Scientist: The target is protein N of the type II secretion system, from Gammaproteobacteria, possibly just one domain of it. Its sequence is: MDINQLQVKDQVCASLIGNASWLDAKLQPPVGSWLDLQHFHANLSCENQQPVLITDPANILALDVRATVNAAGKLQVSGTLKPAAELPAEVHQAMQFVGAPDAEGRYRLNF

The starting design is a 68-residue minibinder: NNKAKLFFLGLLYSLFKKFLRRAEEEGDEGLEERRRILESFITAAKREMEKEDPKEGRRFLKFFSSSQ

Predicted complex (target, then binder):
Amino acid sequence: MDINQLQVKDQVCASLIGNASWLDAKLQPPVGSWLDLQHFHANLSCENQQPVLITDPANILALDVRATVNAAGKLQVSGTLKPAAELPAEVHQAMQFVGAPDAEGRYRLNF
Amino acid sequence: NNKAKLFFLGLLYSLFKKFLRRAEEEGDEGLEERRRILESFITAAKREMEKEDPKEGRRFLKFFSSSQ
């Protein structure tokens, strides 16, 4: 039993963590052109001793997700996205693999 | 769809890694806790991609590891 040593990757979240950001974000998808994704912001917190990451939806993908890592170390993601109209057609074409959009044109993510 | 899930897992993986890099550059109070938390998200995303499709997940991991 490892009483005096915490497992880093399985560390239980105990307190509010703060903010996170990715500025000047660029991504080359497996197919298609370089994407200028501009920026992303998120808040990190703890809920029931589990880490929680919630994105700020004010981004070019309107990525509005809540991500957690449970006690077993499994990633869980729920939320929506709606890529901005000016993004390349390849991005919008890929949305067909996510499913049908809602009445506001948002696509649901649930992993 | 398997490819759609891998793509968004890869995007999230890139986000988590860049969030970690930014936190390390800022070097502020709470860095150790932020590193620990973000590393757990990175590890979980990587594990999920490899589990979803070992061949394609590995290829997507290489691809998204080189994001700016």

What is the site like?

Colleague: It is a largely hydrophobic surface of strands and loops, met by the binder's three helices. All structures and outcomes here come from computation rather than measurement, and real binding may differ. Each round makes substitutions in the best binder so far, the parent sequence, and is compared with it.

Scientist: Is the effect of L11→F, F19→M and F41→L on affinity positive, negative or null?

Colleague: Negative, as predicted, with no reliable placement on the target. In the parent, L11 only grazes target L27, L37 and L61. F19 lies against target A20, S21, W22 and F40, and F41 against P51, L53, V69 and L75. Removing both rings may cost too much packing, but the substitutions cannot be judged separately.

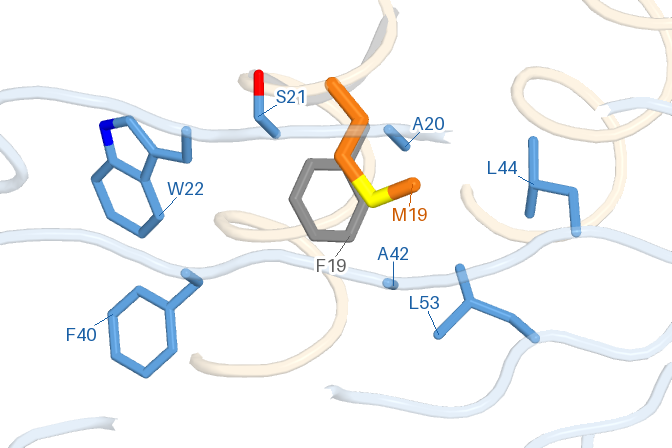
F19→M overlaid on the parent's pose near target W22, F40 and A42, with the old side chain gray, the new one orange and target residues blue. Throughout, dashed lines are the polar contacts of just the one model drawn; the text goes by what most predictions agree on, which may be fewer bonds.

Scientist: Are E33→F and R34→Q likely to make the binder stickier?

Colleague: Yes, likely stickier by prediction, so this becomes the parent. In helix 2, E33 has no lasting contact, whereas F33 reaches target C13 and L16. Q34 keeps the arginine's hydrogen bond to the target N19 backbone and its contact with L44. The added nonpolar packing plausibly helps, though neither substitution is tested alone.

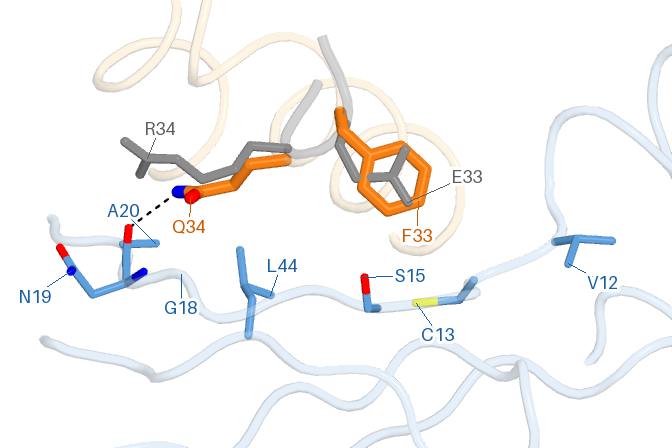
E33→F and R34→Q near target C13, G18, N19 and L44.

Scientist: Would A4→L with F41→L be a step backward?

Colleague: Yes, predicted binding worsens sharply, and no dependable pose emerges. A4 sits against target F97, where leucine might be crowded, while leucine at 41 offers less surface than the ring. Either could matter.

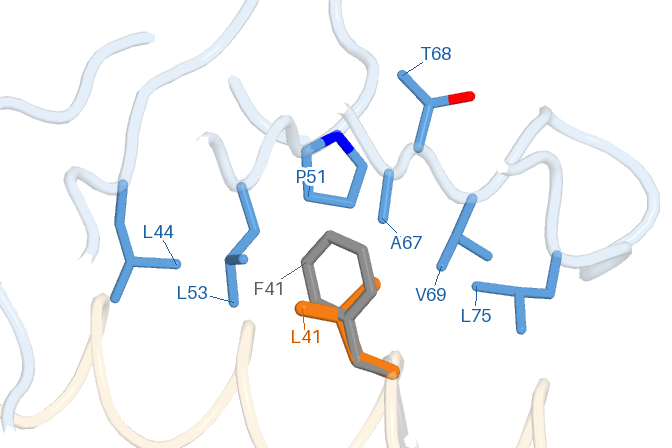
F41→L overlaid on the parent's pose near target L53, V69 and L75.

Scientist: What effect does L11→F have by itself?

Colleague: A positive one on predicted affinity, and it is carried forward. L11 in helix 1 makes no consistent contact, but F11 meets target W22, F40 and L61. The larger ring seems to bridge a hydrophobic gap that leucine cannot.

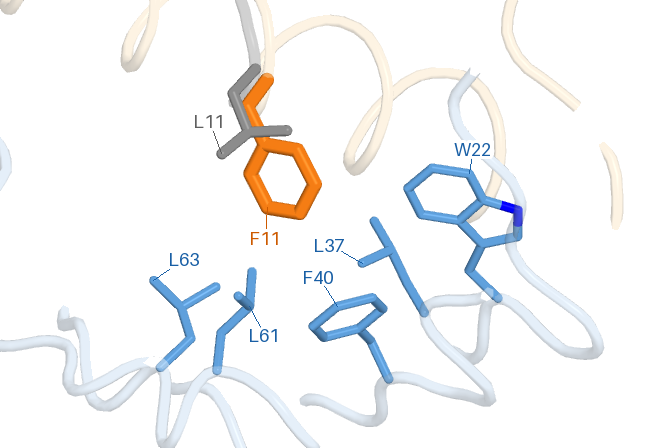
L11→F beside target W22, F40 and L61.

Scientist: Are F19→T and Q34→M likely to tighten binding?

Colleague: No, it is expected to be far weaker, with no trustworthy pose. Small, polar threonine probably cannot cover the patch around target W22 and F40 as F19 does. Methionine also removes the amide of Q34, which lies by target G18 and L44.

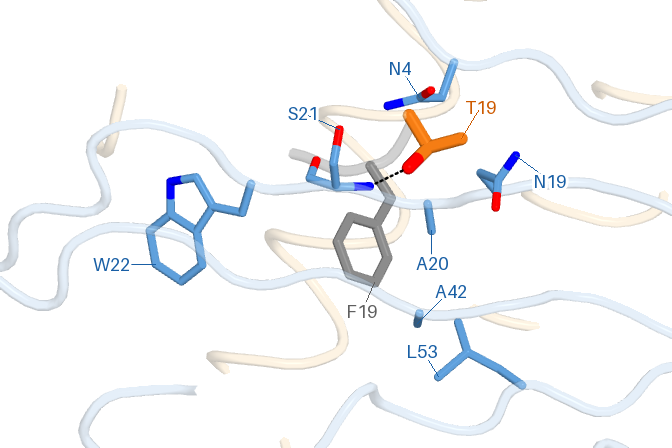
F19→T near target A20, S21 and W22.

Scientist: Would K5→R, A44→V and F63→Y set the binder back?

Colleague: Yes, a long way in the prediction, which cannot place it reliably. In the parent, K5 touches target F111, A44 touches V69 and L75, and F63 in helix 3 rests on the Q28 to P30 loop. Each replacement is bulkier, so crowding is possible, but the cause is unresolved.

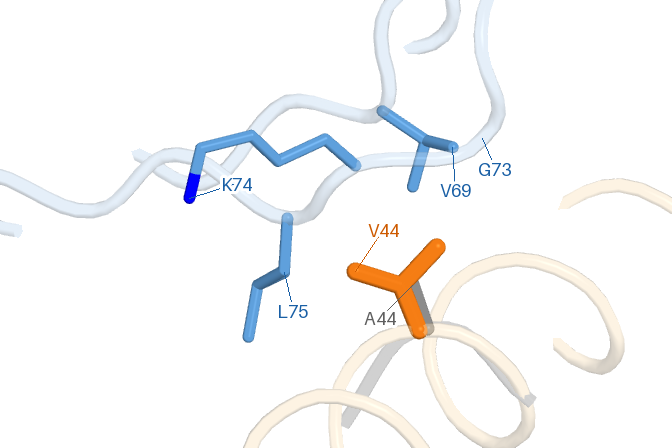
A44→V overlaid on the parent's pose near target V69 and L75.

Scientist: Is the effect of L31→N positive, negative or null?

Colleague: About null for predicted affinity, so the parent stays. Neither side chain holds a contact with the target. The binder's terminal Q68 loses its hydrogen bonds to target W22 and K26, apparently at little cost.

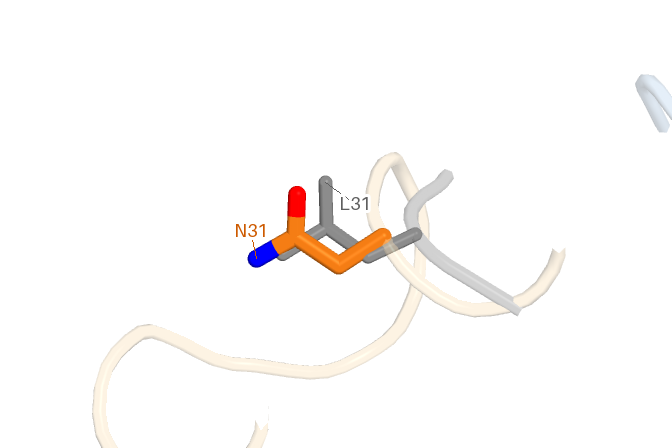
L31→N, with no target residue close enough to draw.

Scientist: Is F41→I likely to make it stickier?

Colleague: No, likely less sticky, and the modelled pose changes. F41 occupies the strand surface around target L53, V69 and L75, whereas I41 ends up against L27. Isoleucine branches close to the backbone, which may fit the original spot poorly.

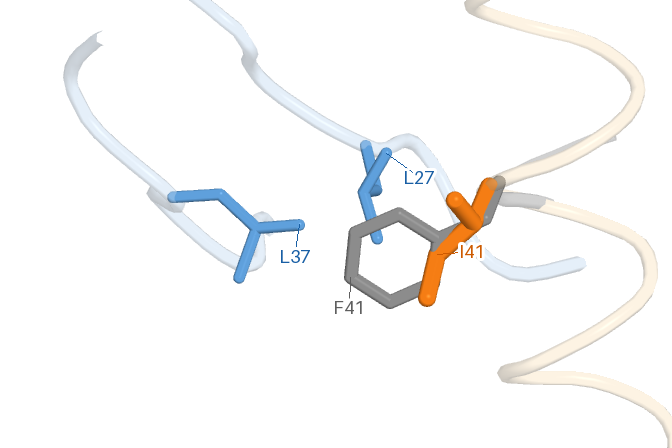
F41→I near target L27 and L37, with the old binder laid onto the new pose.

Scientist: Would L9→V with L15→F be a step backward?

Colleague: Yes, a large predicted one, without a credible pose. In the parent, L9 touches target F111 and L15 nestles against W22 and F40. Valine may fall short, or the ring may overfill its space.

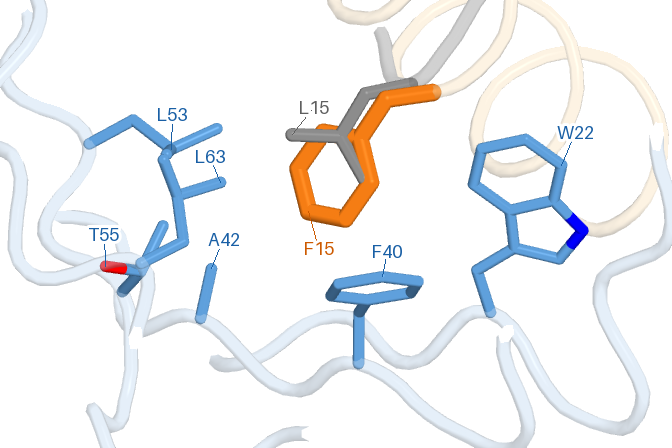
L15→F near target W22, F40 and L53.

Scientist: How do Q34→A, S40→L and F63→Y affect affinity?

Colleague: Negatively, according to the model. A34 gives up the glutamine's contacts with target G18 and L44, and L40, like the serine, only brushes P51 and V69. Y63 trades packing along the target loop for a hydrogen bond to the Q28 backbone. Lost packing may explain the result.

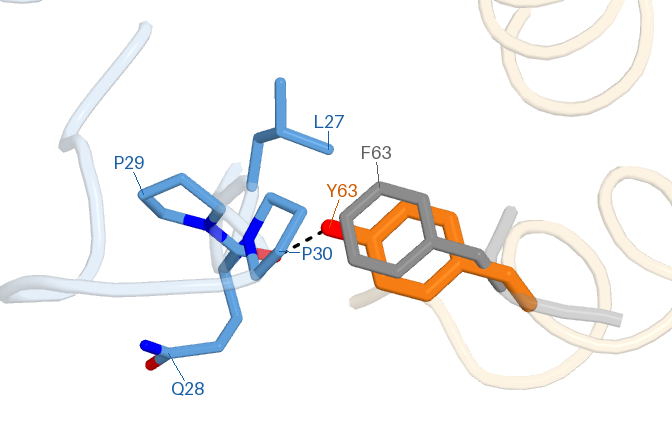
F63→Y beside target Q28, P29 and P30.

Scientist: Are R36→E, F41→L and F63→H likely to improve its grip?

Colleague: Yes, the predicted grip is stronger, and all three enter the parent. E36 touches target V12, where arginine had no regular partner. L41 keeps target L53, A67, T68 and V69 but lets go of P51, V52 and L75. H63 still rests on target P29 and P30 while hydrogen-bonding to the backbone of Q28 and P29, so a small polar ring seems suited to this loop. Binder F11 also shifts from target W22 toward L27 and L63. The credit cannot be divided, but leucine at 41 is workable in this company.

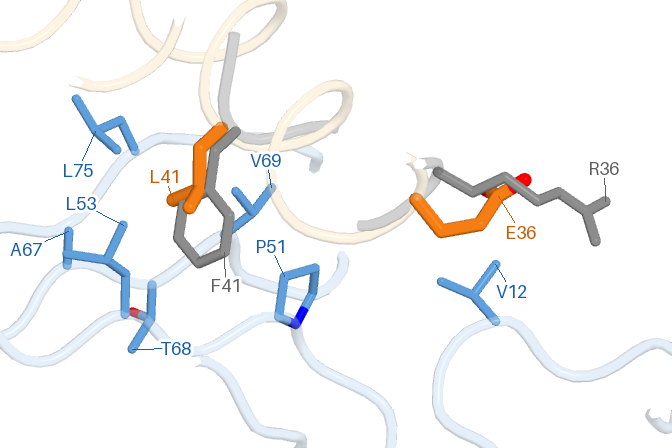
F41→L and R36→E near target V12, L53, A67 and V69.

Scientist: Would F19→M, E36→M and S66→K be a step backward?

Colleague: No, a predicted step forward, giving a new parent. M19 keeps target A20, S21, F40 and A42, leaves W22 and L53, and gains H41, while binder S14 now meets W22. Flexible methionine may follow these strands well, although it also appeared in the first round's weaker variant. M36 loses target V12, and position 66 makes no lasting contact either way, so the contacts leave the gain partly unexplained.

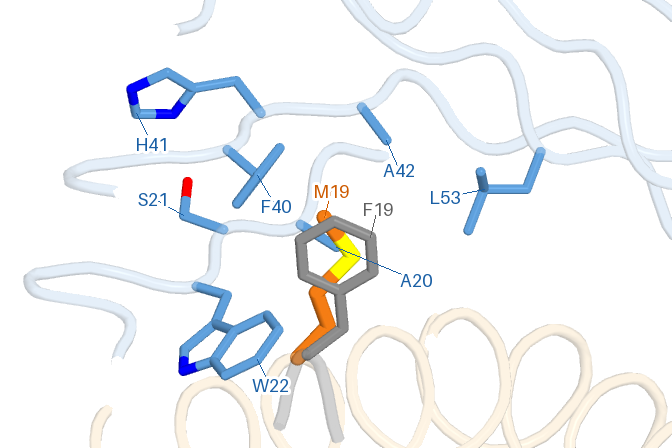
F19→M near target A20, S21, F40 and H41.

Scientist: Is the effect of F33→Q and S40→Y positive, negative or null?

Colleague: Strongly negative in the prediction, and the pose shifts. F33 spans target L16, I17, G18, L44 and S45, but Q33 retains only L16. Y40 touches target P51 just as serine does. Losing the ring's coverage is a plausible cause, though tyrosine's bulk could contribute.

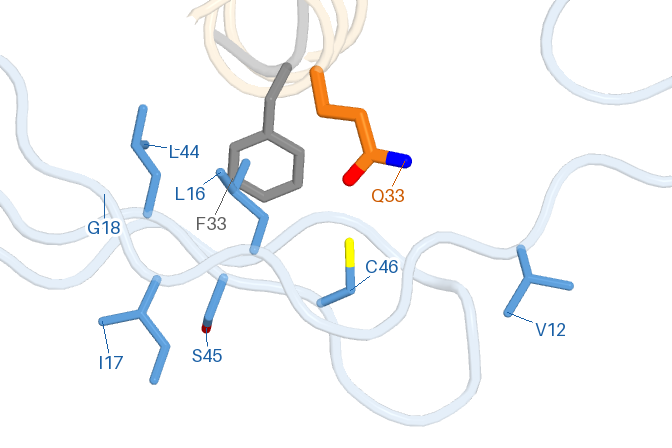
F33→Q near target L16, I17, G18 and L44.

Scientist: Are F11→L, F33→E and H63→Y likely to make it stickier?

Colleague: No, it is predicted to be much less sticky, with no dependable pose. The first two undo earlier substitutions, removing the rings that cover target F40 and L61 and the patch around L16. Tyrosine also replaces the histidine fitted to the target's proline loop.

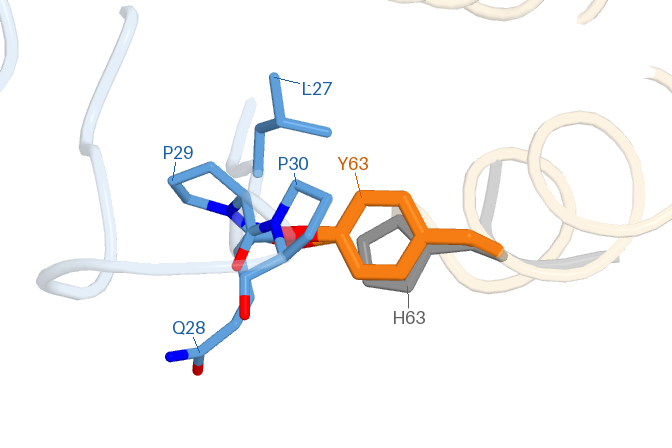
H63→Y near target Q28, P29 and P30.

Scientist: Would F11→P with L38→A lose ground?

Colleague: Yes, modelled binding worsens greatly, and the placement is uncertain. Proline removes the ring lying against target L27, F40, L61 and L63, and probably disrupts helix 1. Alanine may be too short to reach target L44 as L38 does.

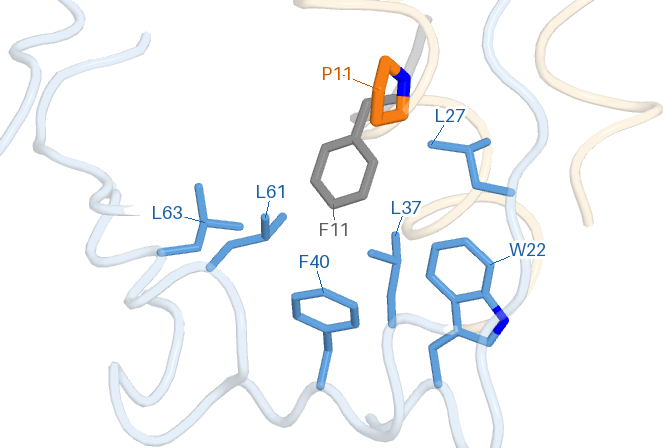
F11→P overlaid on the parent's pose near target L27, F40 and L61.

Scientist: What is the effect of L15→F with F64→W?

Colleague: Strongly negative for predicted affinity. F15 keeps target W22 and F40 and adds T55 and L63, while W64 keeps L27 but loses P30. Elsewhere, binder F7 leaves target P29 and S14 leaves W22. The larger side chains may be displacing their neighbors.

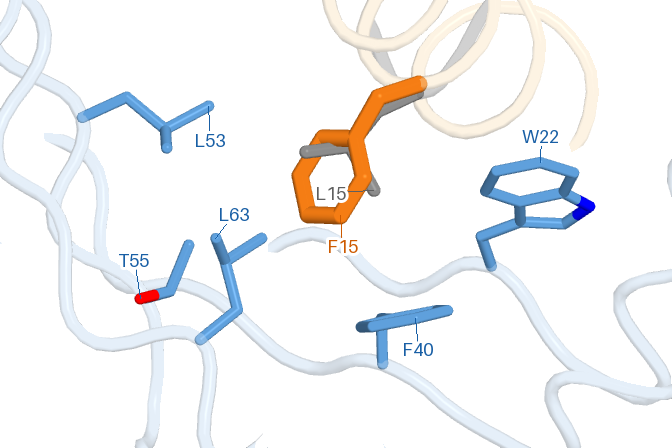
L15→F near target W22, F40, T55 and L63.

Scientist: Which design comes out best overall?

Colleague: The parent from round twelve, with a confidently modelled interface and predicted binding far better than the start. It carries L11→F, F19→M, E33→F, R34→Q, R36→M, F41→L, F63→H and S66→K: NNKAKLFFLGFLYSLFKKMLRRAEEEGDEGLEFQRMILESLITAAKREMEKEDPKEGRRFLKHFSKSQ

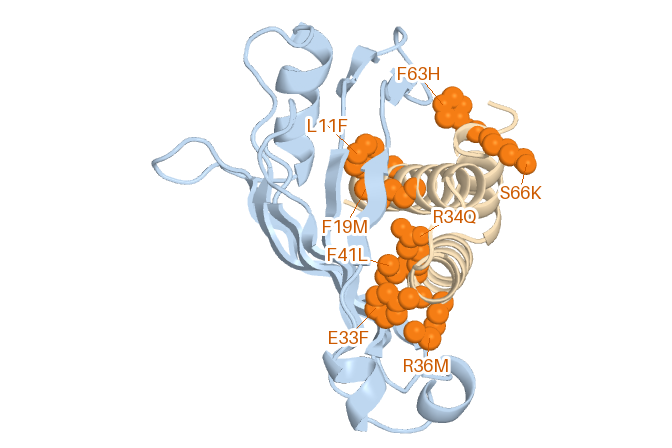
The final complex, with the target pale blue, the binder pale orange and side chains that differ from the start as orange spheres.

Scientist: So what does this target want from a binder?

Colleague: The predictions favor broad, well-fitted hydrophobic contact. In helix 1, that means phenylalanine at 11 against target F40 and L61, the one gain traced to a single substitution, with leucine at 15 and methionine or phenylalanine at 19. Binder F8, L12 and F16 extend that face but are never varied. In helix 2, they favor phenylalanine at 33 by target L16 and I17, glutamine at 34 by the N19 backbone, and leucine or phenylalanine at 41. In helix 3, histidine at 63 and phenylalanine at 64 suit the target's proline loop.

They disfavor isoleucine at 41. With less certainty, since these substitutions come in groups, they also argue against proline at 11, polar residues at 19 or 33, tyrosine at 63, and extra bulk at 4, 15, 40, 44 or 64.